The binder, a nanobody, covers a surface of an L-asparaginase N-terminal domain-containing protein from the Parcubacteria group where helical residues meet a β-strand and a nearby loop. The surface mixes nonpolar side chains with charged ones and with exposed backbone. All structures and outcomes here are computed, and none comes from a laboratory measurement.

Target sequence: MGKSVVRVIATGGTIDEDHSDPVTGKSRFTHSHVPEMLVGAGVMNDVTFELLMLKDSSDINEGDRKKILERCLSCPEKRIVITHGTNTMVETAVMLGKNIFGKTVVLVGAFVPFTRKGSDAVPNLRYAVAKARQLPPGVYVAMNGQVFSWDNVRKNKKGLIFESS

Starting binder sequence: QVQLAETGGGLVQPGGARTLSCAASESGSDVFAMGWYRQAPGKPRELVAEIFLSGRTNYGDSLKGRFTISRDNAANTVNLQMNNLAPEDTALYYCNALAVPNYRIYRYWGQGTQVTVSS

Co-folded model of the target and the binder:
């Protein structure tokens, strides 16, 4: 029996940031680093990769979330990882959780950009891909070595970690 | 489809230097890594050097800091500067590229260019 292929869909966030705007703190981008992360995570032969958008999560609007939903529903894979900025990740998880049935979707990000020393990007992405293969159908957030269901997660008040709600 | 054109191979004396160049036929963002592998007779193909769009590099363990990879992202070209060459560096050197042309990460190979370090 062959492995289930995971589609990794990039949408931006700190995980893909080249640097932040010094005034607003928003992520700025030149290209997605996710293919490089997938090579570094040792999973390049086990995934497909799609660059959908490169946005700071505070700039992701409801139209953008609809595009993310549409791609999740229409792609052939049953297992999906979405790289996403952490600030509005839960809003996207909720939209997907209410509308996706029969697929496993895992949202992931980073608190330290891939481009910086000590980044949590590659470990978080590796973990998310592994969880996308293991978890039953549903929508999840996978951060900090923990997995949360879309309907039982929040980013804490300080914006530093994800926790059960 | 990525096509790779290698140049710079040939015969060199021990202690000598050589620069290998490789150009990719498709430009820009689709190719996120380029590099070099080598294969000596009777040995497996091994990593020499690779460089990513980010500028991050990896080198094979056996090179002892004698080789330097650099690239021109606009021209989609990678160069390998090889210094202090020794007979054990004799091999067929393959240019390599990683790209995502159709949702899958693919590894593309050049035809190889021979470097021979004569005694």
């Amino acid at each position: 029996m062959g492995k289930s292929v995971v589609r990794v869909i990039a949408t931006g966030g700190t995980i893909d940031e080249d640097h932040s705007d010094p005034v607003t703190g928003k992520s700025r981008f030149t290209h997605s680093h996710v293919p490089e992360m997938l090579v570094g995570a040792g999973v390049m032969n086990d995934v497909t990769f799609e660059l959908l958008m490169l946005k700071d999560s505070s700039d992701i609007n409801e139209g953008d979330r609809k595009k993310i939903l549409e791609r999740c529903l229409s792609c052939p894979e049953k297992r999906i990882v979405i790289t996403h900025g952490t600030n509005t990740m839960v809003e996207t998880a909720v939209m997907l959780g209410k509308n996706i049935f029969g697929k496993t979707v895992v949202l992931v990000g980073a608190f330290v950009p891939f481009t910086r020393k000590g980044s949590d990007a590659v470990p978080n992405l590796r973990y998310a891909v592994a969880k996308a293969r293991q978890l039953p159908p549903g929508v999840y957030v996978a951060m900090n070595g923990q997995v949360f269901s879309w309907d039982n997660v929040r980013k804490n008040k300080k914006g530093l970690i994800f926790e059960s709600s | 489809q990525v096509q790779l054109a290698e140049t710079g191979g040939g015969l060199v004396q021990p202690g000598g230097a050589r620069t290998l160049s490789c150009a990719a036929s498709e430009s820009g963002s689709d190719v996120f890594a380029m590099g070099w592998y080598r294969q000596a007779p009777g040995k497996p193909r091994e990593l020499v050097a690779e460089i990513f769009l980010s500028g991050r590099t990896n080198y094979g363990d056996s090179l002892k800091g004698r080789f330097t990879i650099s690239r021109d992202n606009a021209a989609n070209t990678v160069n390998l500067q090889m210094n202090n060459l020794a007979p054990e560096d004799t091999a067929l050197y393959y240019c390599n590229a990683l790209a995502v042309p159709n949702y899958r990460i693919y590894r593309y190979w050049g035809q190889g260019t021979q470097v021979t370090v004569s005694s």

Residues are numbered sequentially along each chain, without an antibody numbering scheme. Each step is compared with the parent, the best design up to that point, which at first is the starting binder.

The first step changes F to V at position 52, in CDR2, where the binder's ring rests against the target's helical E36. This is expected to reduce affinity sharply. The variant has no reliable placement on the target. Valine is probably too short to cover the glutamate's methylene groups as the ring does.

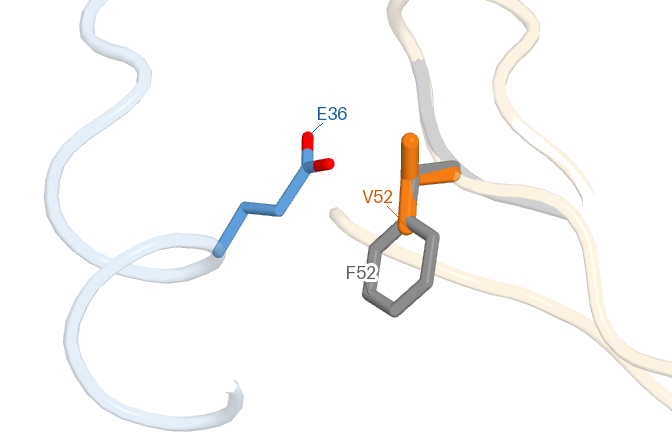
F to V at position 52 beside target E36, with the variant laid onto the parent's pose; in the close-ups the old side chain is gray, the new one orange and target residues blue. Dashes in these pictures mark polar contacts in a single prediction; the text follows the consensus of the predictions, so the two can differ.

The next step pairs F to H at position 52 with I to M at position 105. The binder's F52 contacts target E36, while its I105, in CDR3, lies against target L38 and M44. The pair is computed to be unfavorable, and the binding geometry becomes uncertain. Histidine is more polar than phenylalanine and methionine more flexible than isoleucine, so either could loosen the packing.

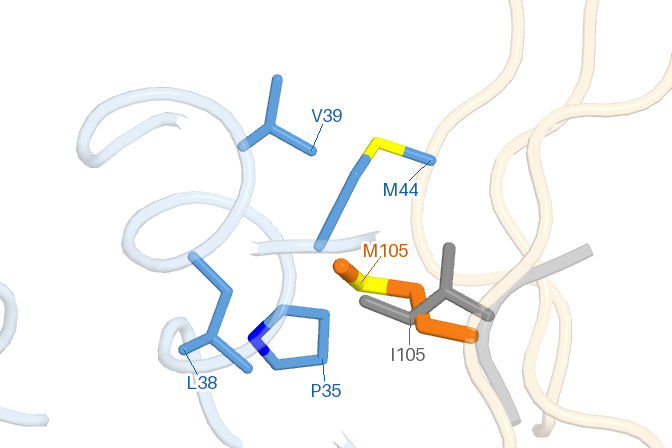
I to M at position 105, with target P35, L38, V39 and M44.

R to T at position 104 replaces a CDR3 residue that hydrogen-bonds to the backbone of target N45. The edit is predicted to be very damaging. No dependable complex emerges, perhaps because threonine cannot reach that backbone or because its branching alters the loop.

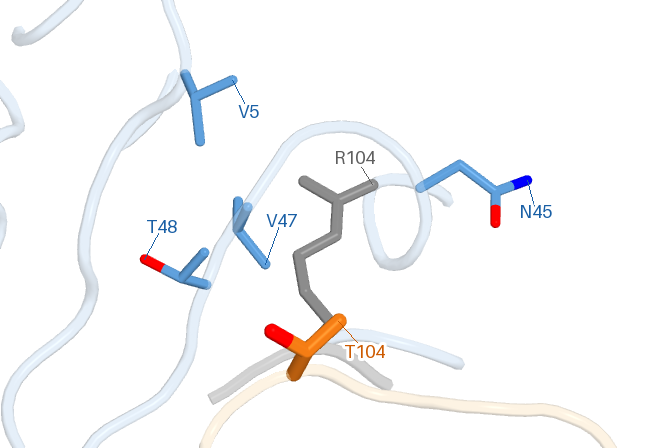
R to T at position 104, laid onto the parent's pose, with target V5, N45, V47 and T48.

In CDR2, L to E at position 53 alters the side chain that sits against H31 in a target loop. It is expected to hurt badly, and the binder's position is left unresolved. The edit exchanges a nonpolar contact for a negative charge, which may be poorly accommodated so near the target's acidic E36.

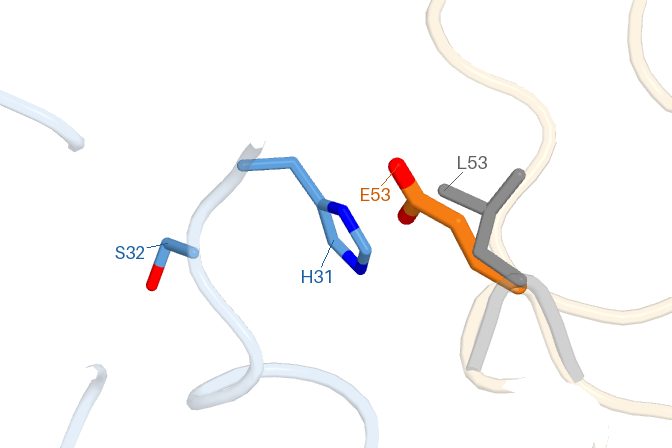
L to E at position 53, laid onto the parent's pose, with target H31 and S32.

I to P at position 105 returns to the binder residue that contacts target L38 and M44. This edit is predicted to be tolerated, with no clear gain, and the parent is kept. Proline holds on to M44 but not L38. The binder's Y103 gains packing with target F49, while its F32 loses target E36 and V39. The interface appears to shift, with gains roughly offsetting losses.

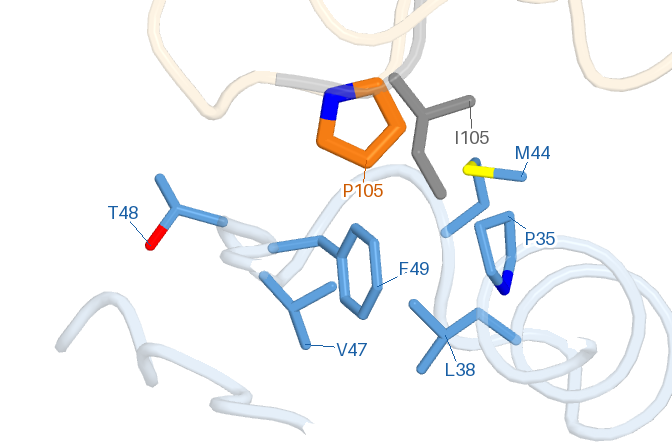
I to P at position 105, with target P35, L38, M44, V47, T48 and F49.

Y to M at position 103 comes together with R to S at position 107, both in CDR3. The binder's Y103 lies over target R7, T48 and E50 and forms a backbone-to-backbone hydrogen bond with F49, whereas R107 has no persistent contact. The combination is computed to be strongly unfavorable. With no trustworthy pose, a change at the strand cannot be separated from an indirect effect of losing the arginine.

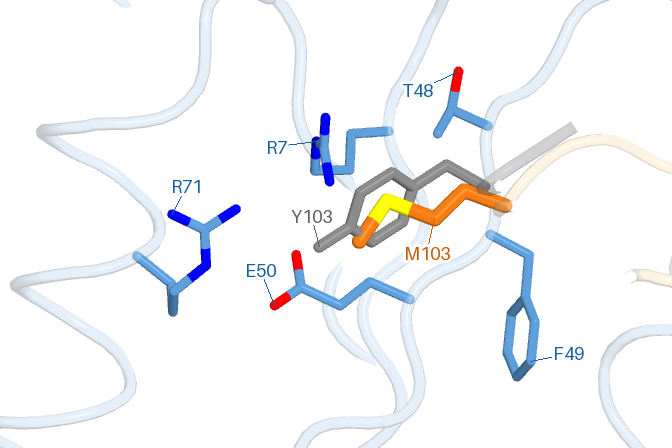
Y to M at position 103, with target R7, T48, F49, E50 and R71.

Another CDR3 step combines V to I at position 100 and Y to I at position 103. The binder's V100 fits against target P35 and F49, next to the strand contacts of Y103. A large drop in affinity is predicted, and the variant does not settle on a site. The added bulk at 100 may crowd the fit, or branching at 103 may disturb the loop.

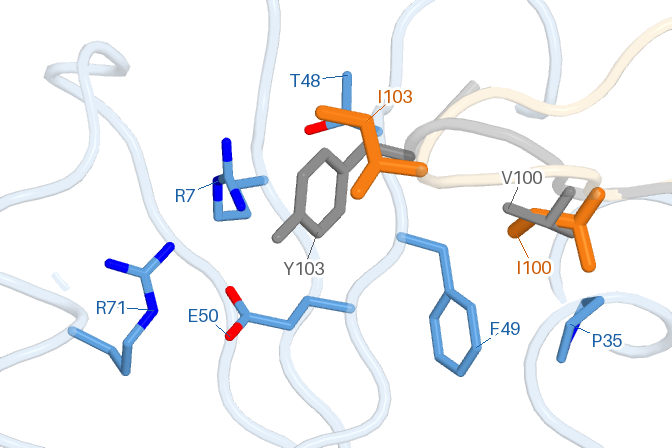
V to I at position 100 and Y to I at position 103, with target R7, P35, T48, F49 and E50.

S to H at position 54 replaces a small CDR2 residue that hydrogen-bonds to target E36. This is expected to hurt greatly. No convincing arrangement of the two proteins remains, and a plausible reason is that the imidazole ring is too bulky for the space beside E36.

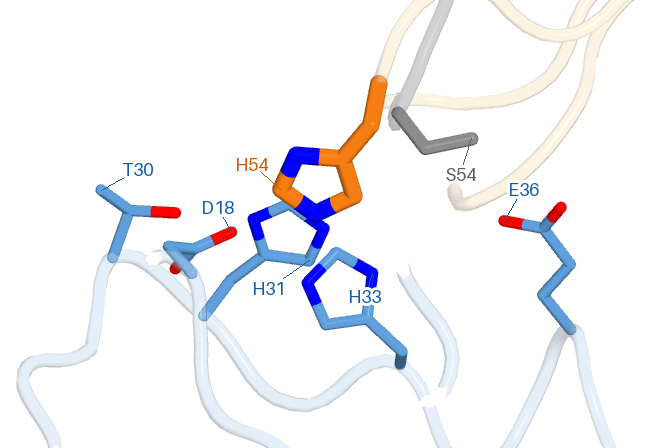
S to H at position 54, laid onto the parent's pose, with target H31, H33 and E36 among the residues drawn.

R to A at position 56 is then paired with Y to F at position 103. The binder's R56, in CDR2, forms a salt bridge with target E36, and Y103 lies along the target strand. Together the edits are predicted to be highly damaging, leaving the pose undetermined. Phenylalanine lacks only a hydroxyl, whereas alanine cannot form the salt bridge at all. That makes position 56 the likelier cause, though the step does not isolate it.

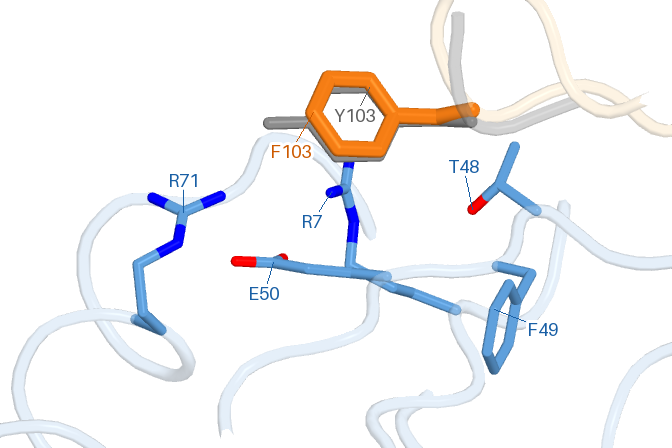
Y to F at position 103, with target R7, T48, F49, E50 and R71.

S to N at position 54 and R to H at position 56 change the binder's hydrogen bond and salt bridge to target E36 at once. The result is computed to be very unfavorable, and the complex is poorly defined. Asparagine needs more room than serine, and histidine is shorter than arginine and mostly uncharged, so either may spoil the fit around the carboxylate.

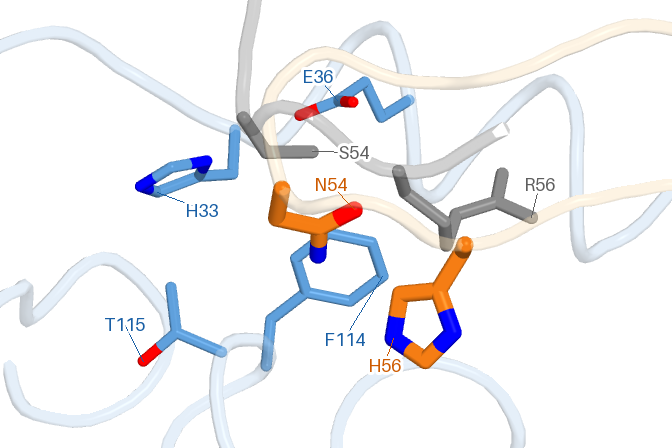
S to N at position 54 and R to H at position 56, with target H33, E36, F114 and T115.

R to T at position 56 accompanies Y to R at position 103, again altering the salt bridge to target E36 and the residue covering R7, T48 and E50. These edits are expected to reduce affinity greatly. The binder cannot be placed with any assurance. Loss of the charge pair is a likely contributor, although the new arginine might also be repelled by target R7.

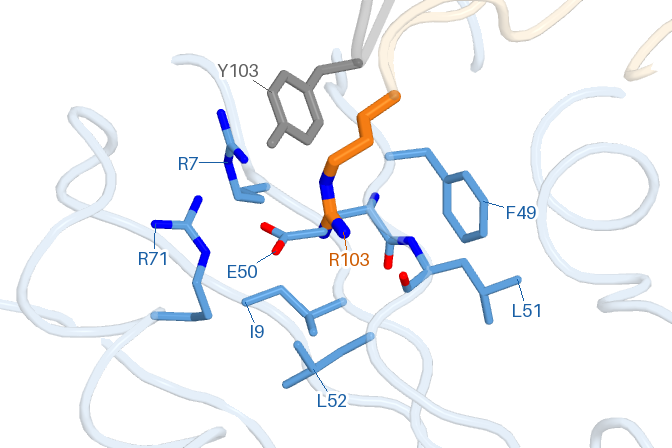
Y to R at position 103, laid onto the parent's pose, with target R7, F49, E50 and R71 among the residues drawn.

I to V at position 105 trims one carbon from the side chain that meets target L38 and M44. The edit is predicted to be severely damaging, and no reliable pose is found. Shorter reach alone is a weak explanation, since proline is tolerated here without touching L38. The contacts do not account for the difference.

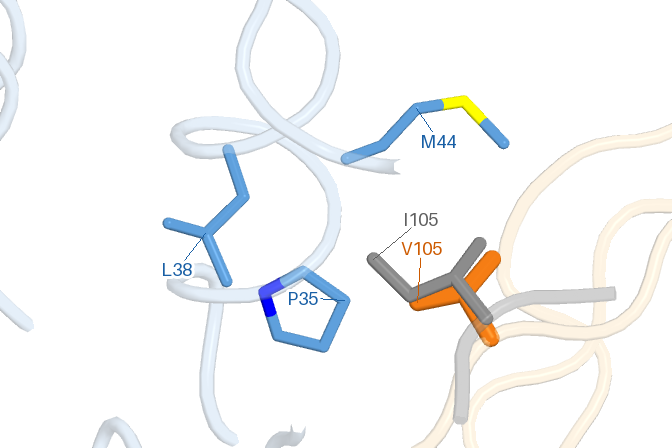
I to V at position 105, laid onto the parent's pose, with target P35, L38 and M44.

In CDR1, S to A at position 29 and A to G at position 33 change residues that make no lasting contact with the target. The pair is expected to enhance affinity greatly, and the variant becomes the parent. Neither new residue engages the target, but the binder's L98, in CDR3, now reaches target V39 as well as M44. The smaller side chains may let the loops settle more closely around the helix, though neither edit can be credited alone.

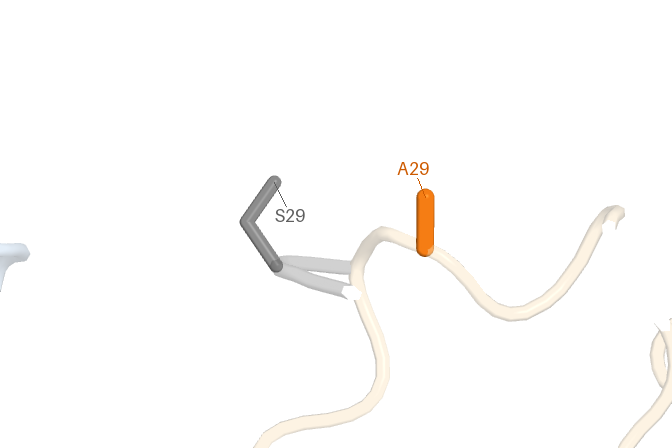
S to A at position 29, with the old binder laid onto the new pose and no target residue near enough to draw.

Y to K at position 106 replaces a CDR3 residue with no consistent target contact. It is predicted to be advantageous and is carried into the parent. The lysine only grazes target M44, which hardly explains the gain. An effect on loop shape or on long-range attraction to acidic target residues is possible.

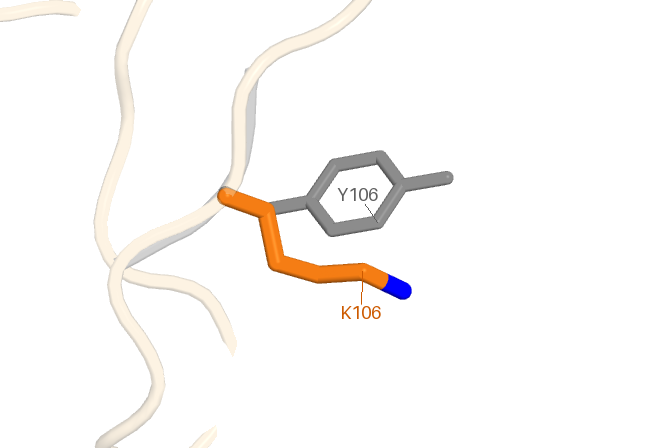
Y to K at position 106, with no target residue near enough to draw.

F to G at position 32 is combined with K to H at position 106. The binder's F32, in CDR1, spreads over target P35, E36 and V39, while K106 just brushes M44. The step is expected to hurt considerably. Glycine makes no stable contact, and histidine stays at the fringe of M44. The binder's I105 picks up target F49, but its S54 loses the hydrogen bond to E36. Stripping the ring from the helix is the probable cause, although the second edit may contribute.

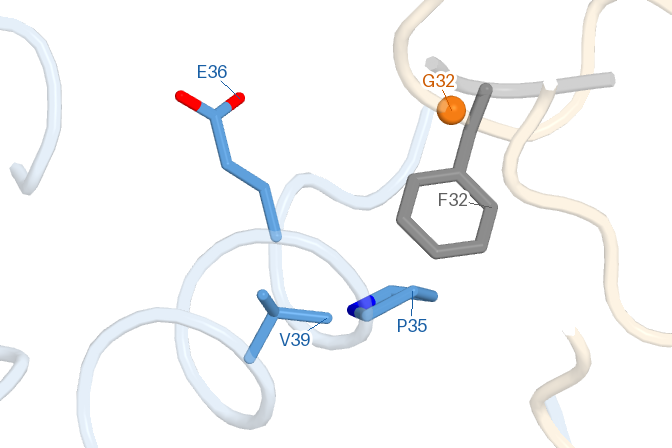
F to G at position 32, with target P35, E36 and V39.

S to G at position 54 comes with P to Y at position 101. The binder's S54 hydrogen-bonds to target E36, and P101, in CDR3, has no regular partner on the target. The pair is computed to be favorable, and both edits enter the parent. Glycine lightly touches target H31, and tyrosine makes no sustained contact. The serine's hydrogen bond is thus dispensable in this setting. Given the results with histidine and asparagine, small size may matter more at 54, but the gain could also come from a change in CDR3 shape.

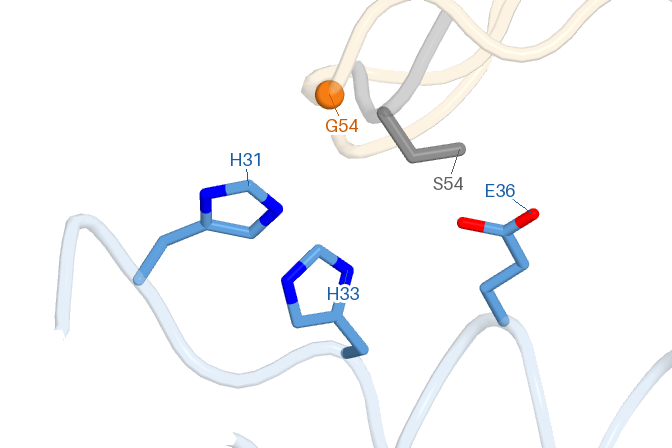
S to G at position 54, with target H31, H33 and E36.

F to L at position 32 alters, this time alone, the binder ring that covers target P35, E36 and V39. It is expected to reduce affinity by a wide margin. Leucine retains only P35, and the binder's L98 loses target M44, although I105 gains F49. Hydrophobicity alone seems insufficient here, and the breadth of the ring is probably what spans the helix.

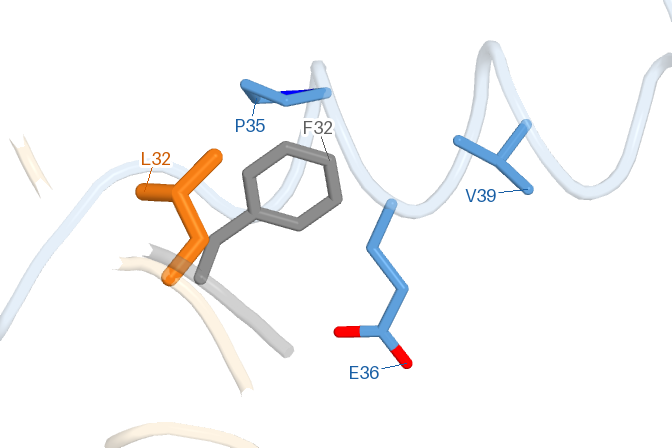
F to L at position 32, with target P35, E36 and V39.

Y to S at position 103 removes the binder ring lying on target R7, T48 and E50, at the residue whose backbone bonds to F49. The edit is predicted to be neutral, and the parent is retained. Serine still contacts T48 and keeps the backbone hydrogen bond. In this parent, the main chain seems to matter more than the ring. The earlier losses involving position 103 may therefore reflect the accompanying edits or the different parent.

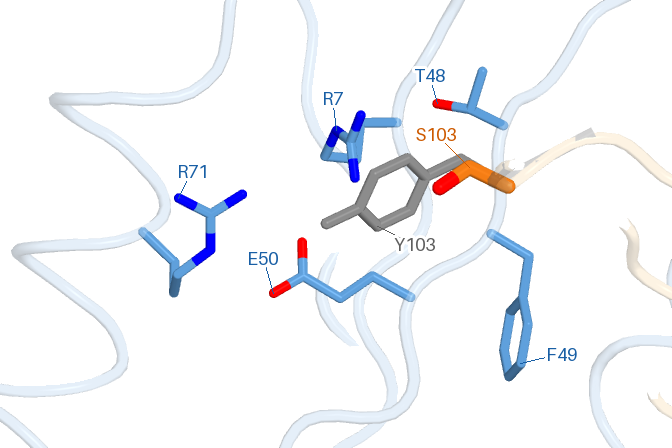
Y to S at position 103, with target R7, T48, F49, E50 and R71.

The best design overall carries S to A at position 29, A to G at position 33, S to G at position 54, P to Y at position 101 and Y to K at position 106. It is expected to bind far more strongly than the starting binder, and its interface is modelled with confidence.

Final binder sequence: QVQLAETGGGLVQPGGARTLSCAASESGADVFGMGWYRQAPGKPRELVAEIFLGGRTNYGDSLKGRFTISRDNAANTVNLQMNNLAPEDTALYYCNALAVYNYRIKRYWGQGTQVTVSS

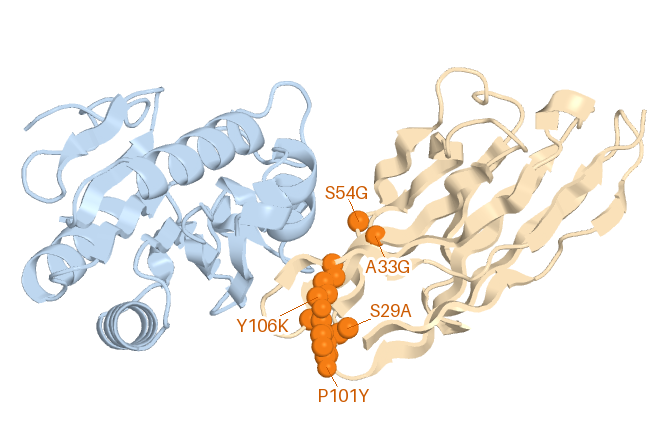
The whole final complex, with the target pale blue, the binder pale orange and side chains that differ from the start as orange spheres.

Against this target, the predictions favor broad nonpolar cover of the helical surface. Binder position 32 needs a wide ring over target P35, E36 and V39. Binder L98, V100 and I105 supply aliphatic packing across target P35, L38, V39, M44 and F49. Around target E36, the preferred binder has phenylalanine at 52, arginine at 56 for the salt bridge (a residue never edited alone) and a small residue at 54, with leucine at 53 against target H31. At the strand, binder position 103 keeps a backbone hydrogen bond to target F49 with either tyrosine or serine.

The predictions disfavor smaller aliphatic residues in place of the rings at binder positions 32 and 52, glutamate at 53, bulk at 54, threonine in place of arginine at 104 and valine at 105. They favor keeping the main contact residues and adjusting their neighbors in the loops, where the retained edits make little direct contact with the target.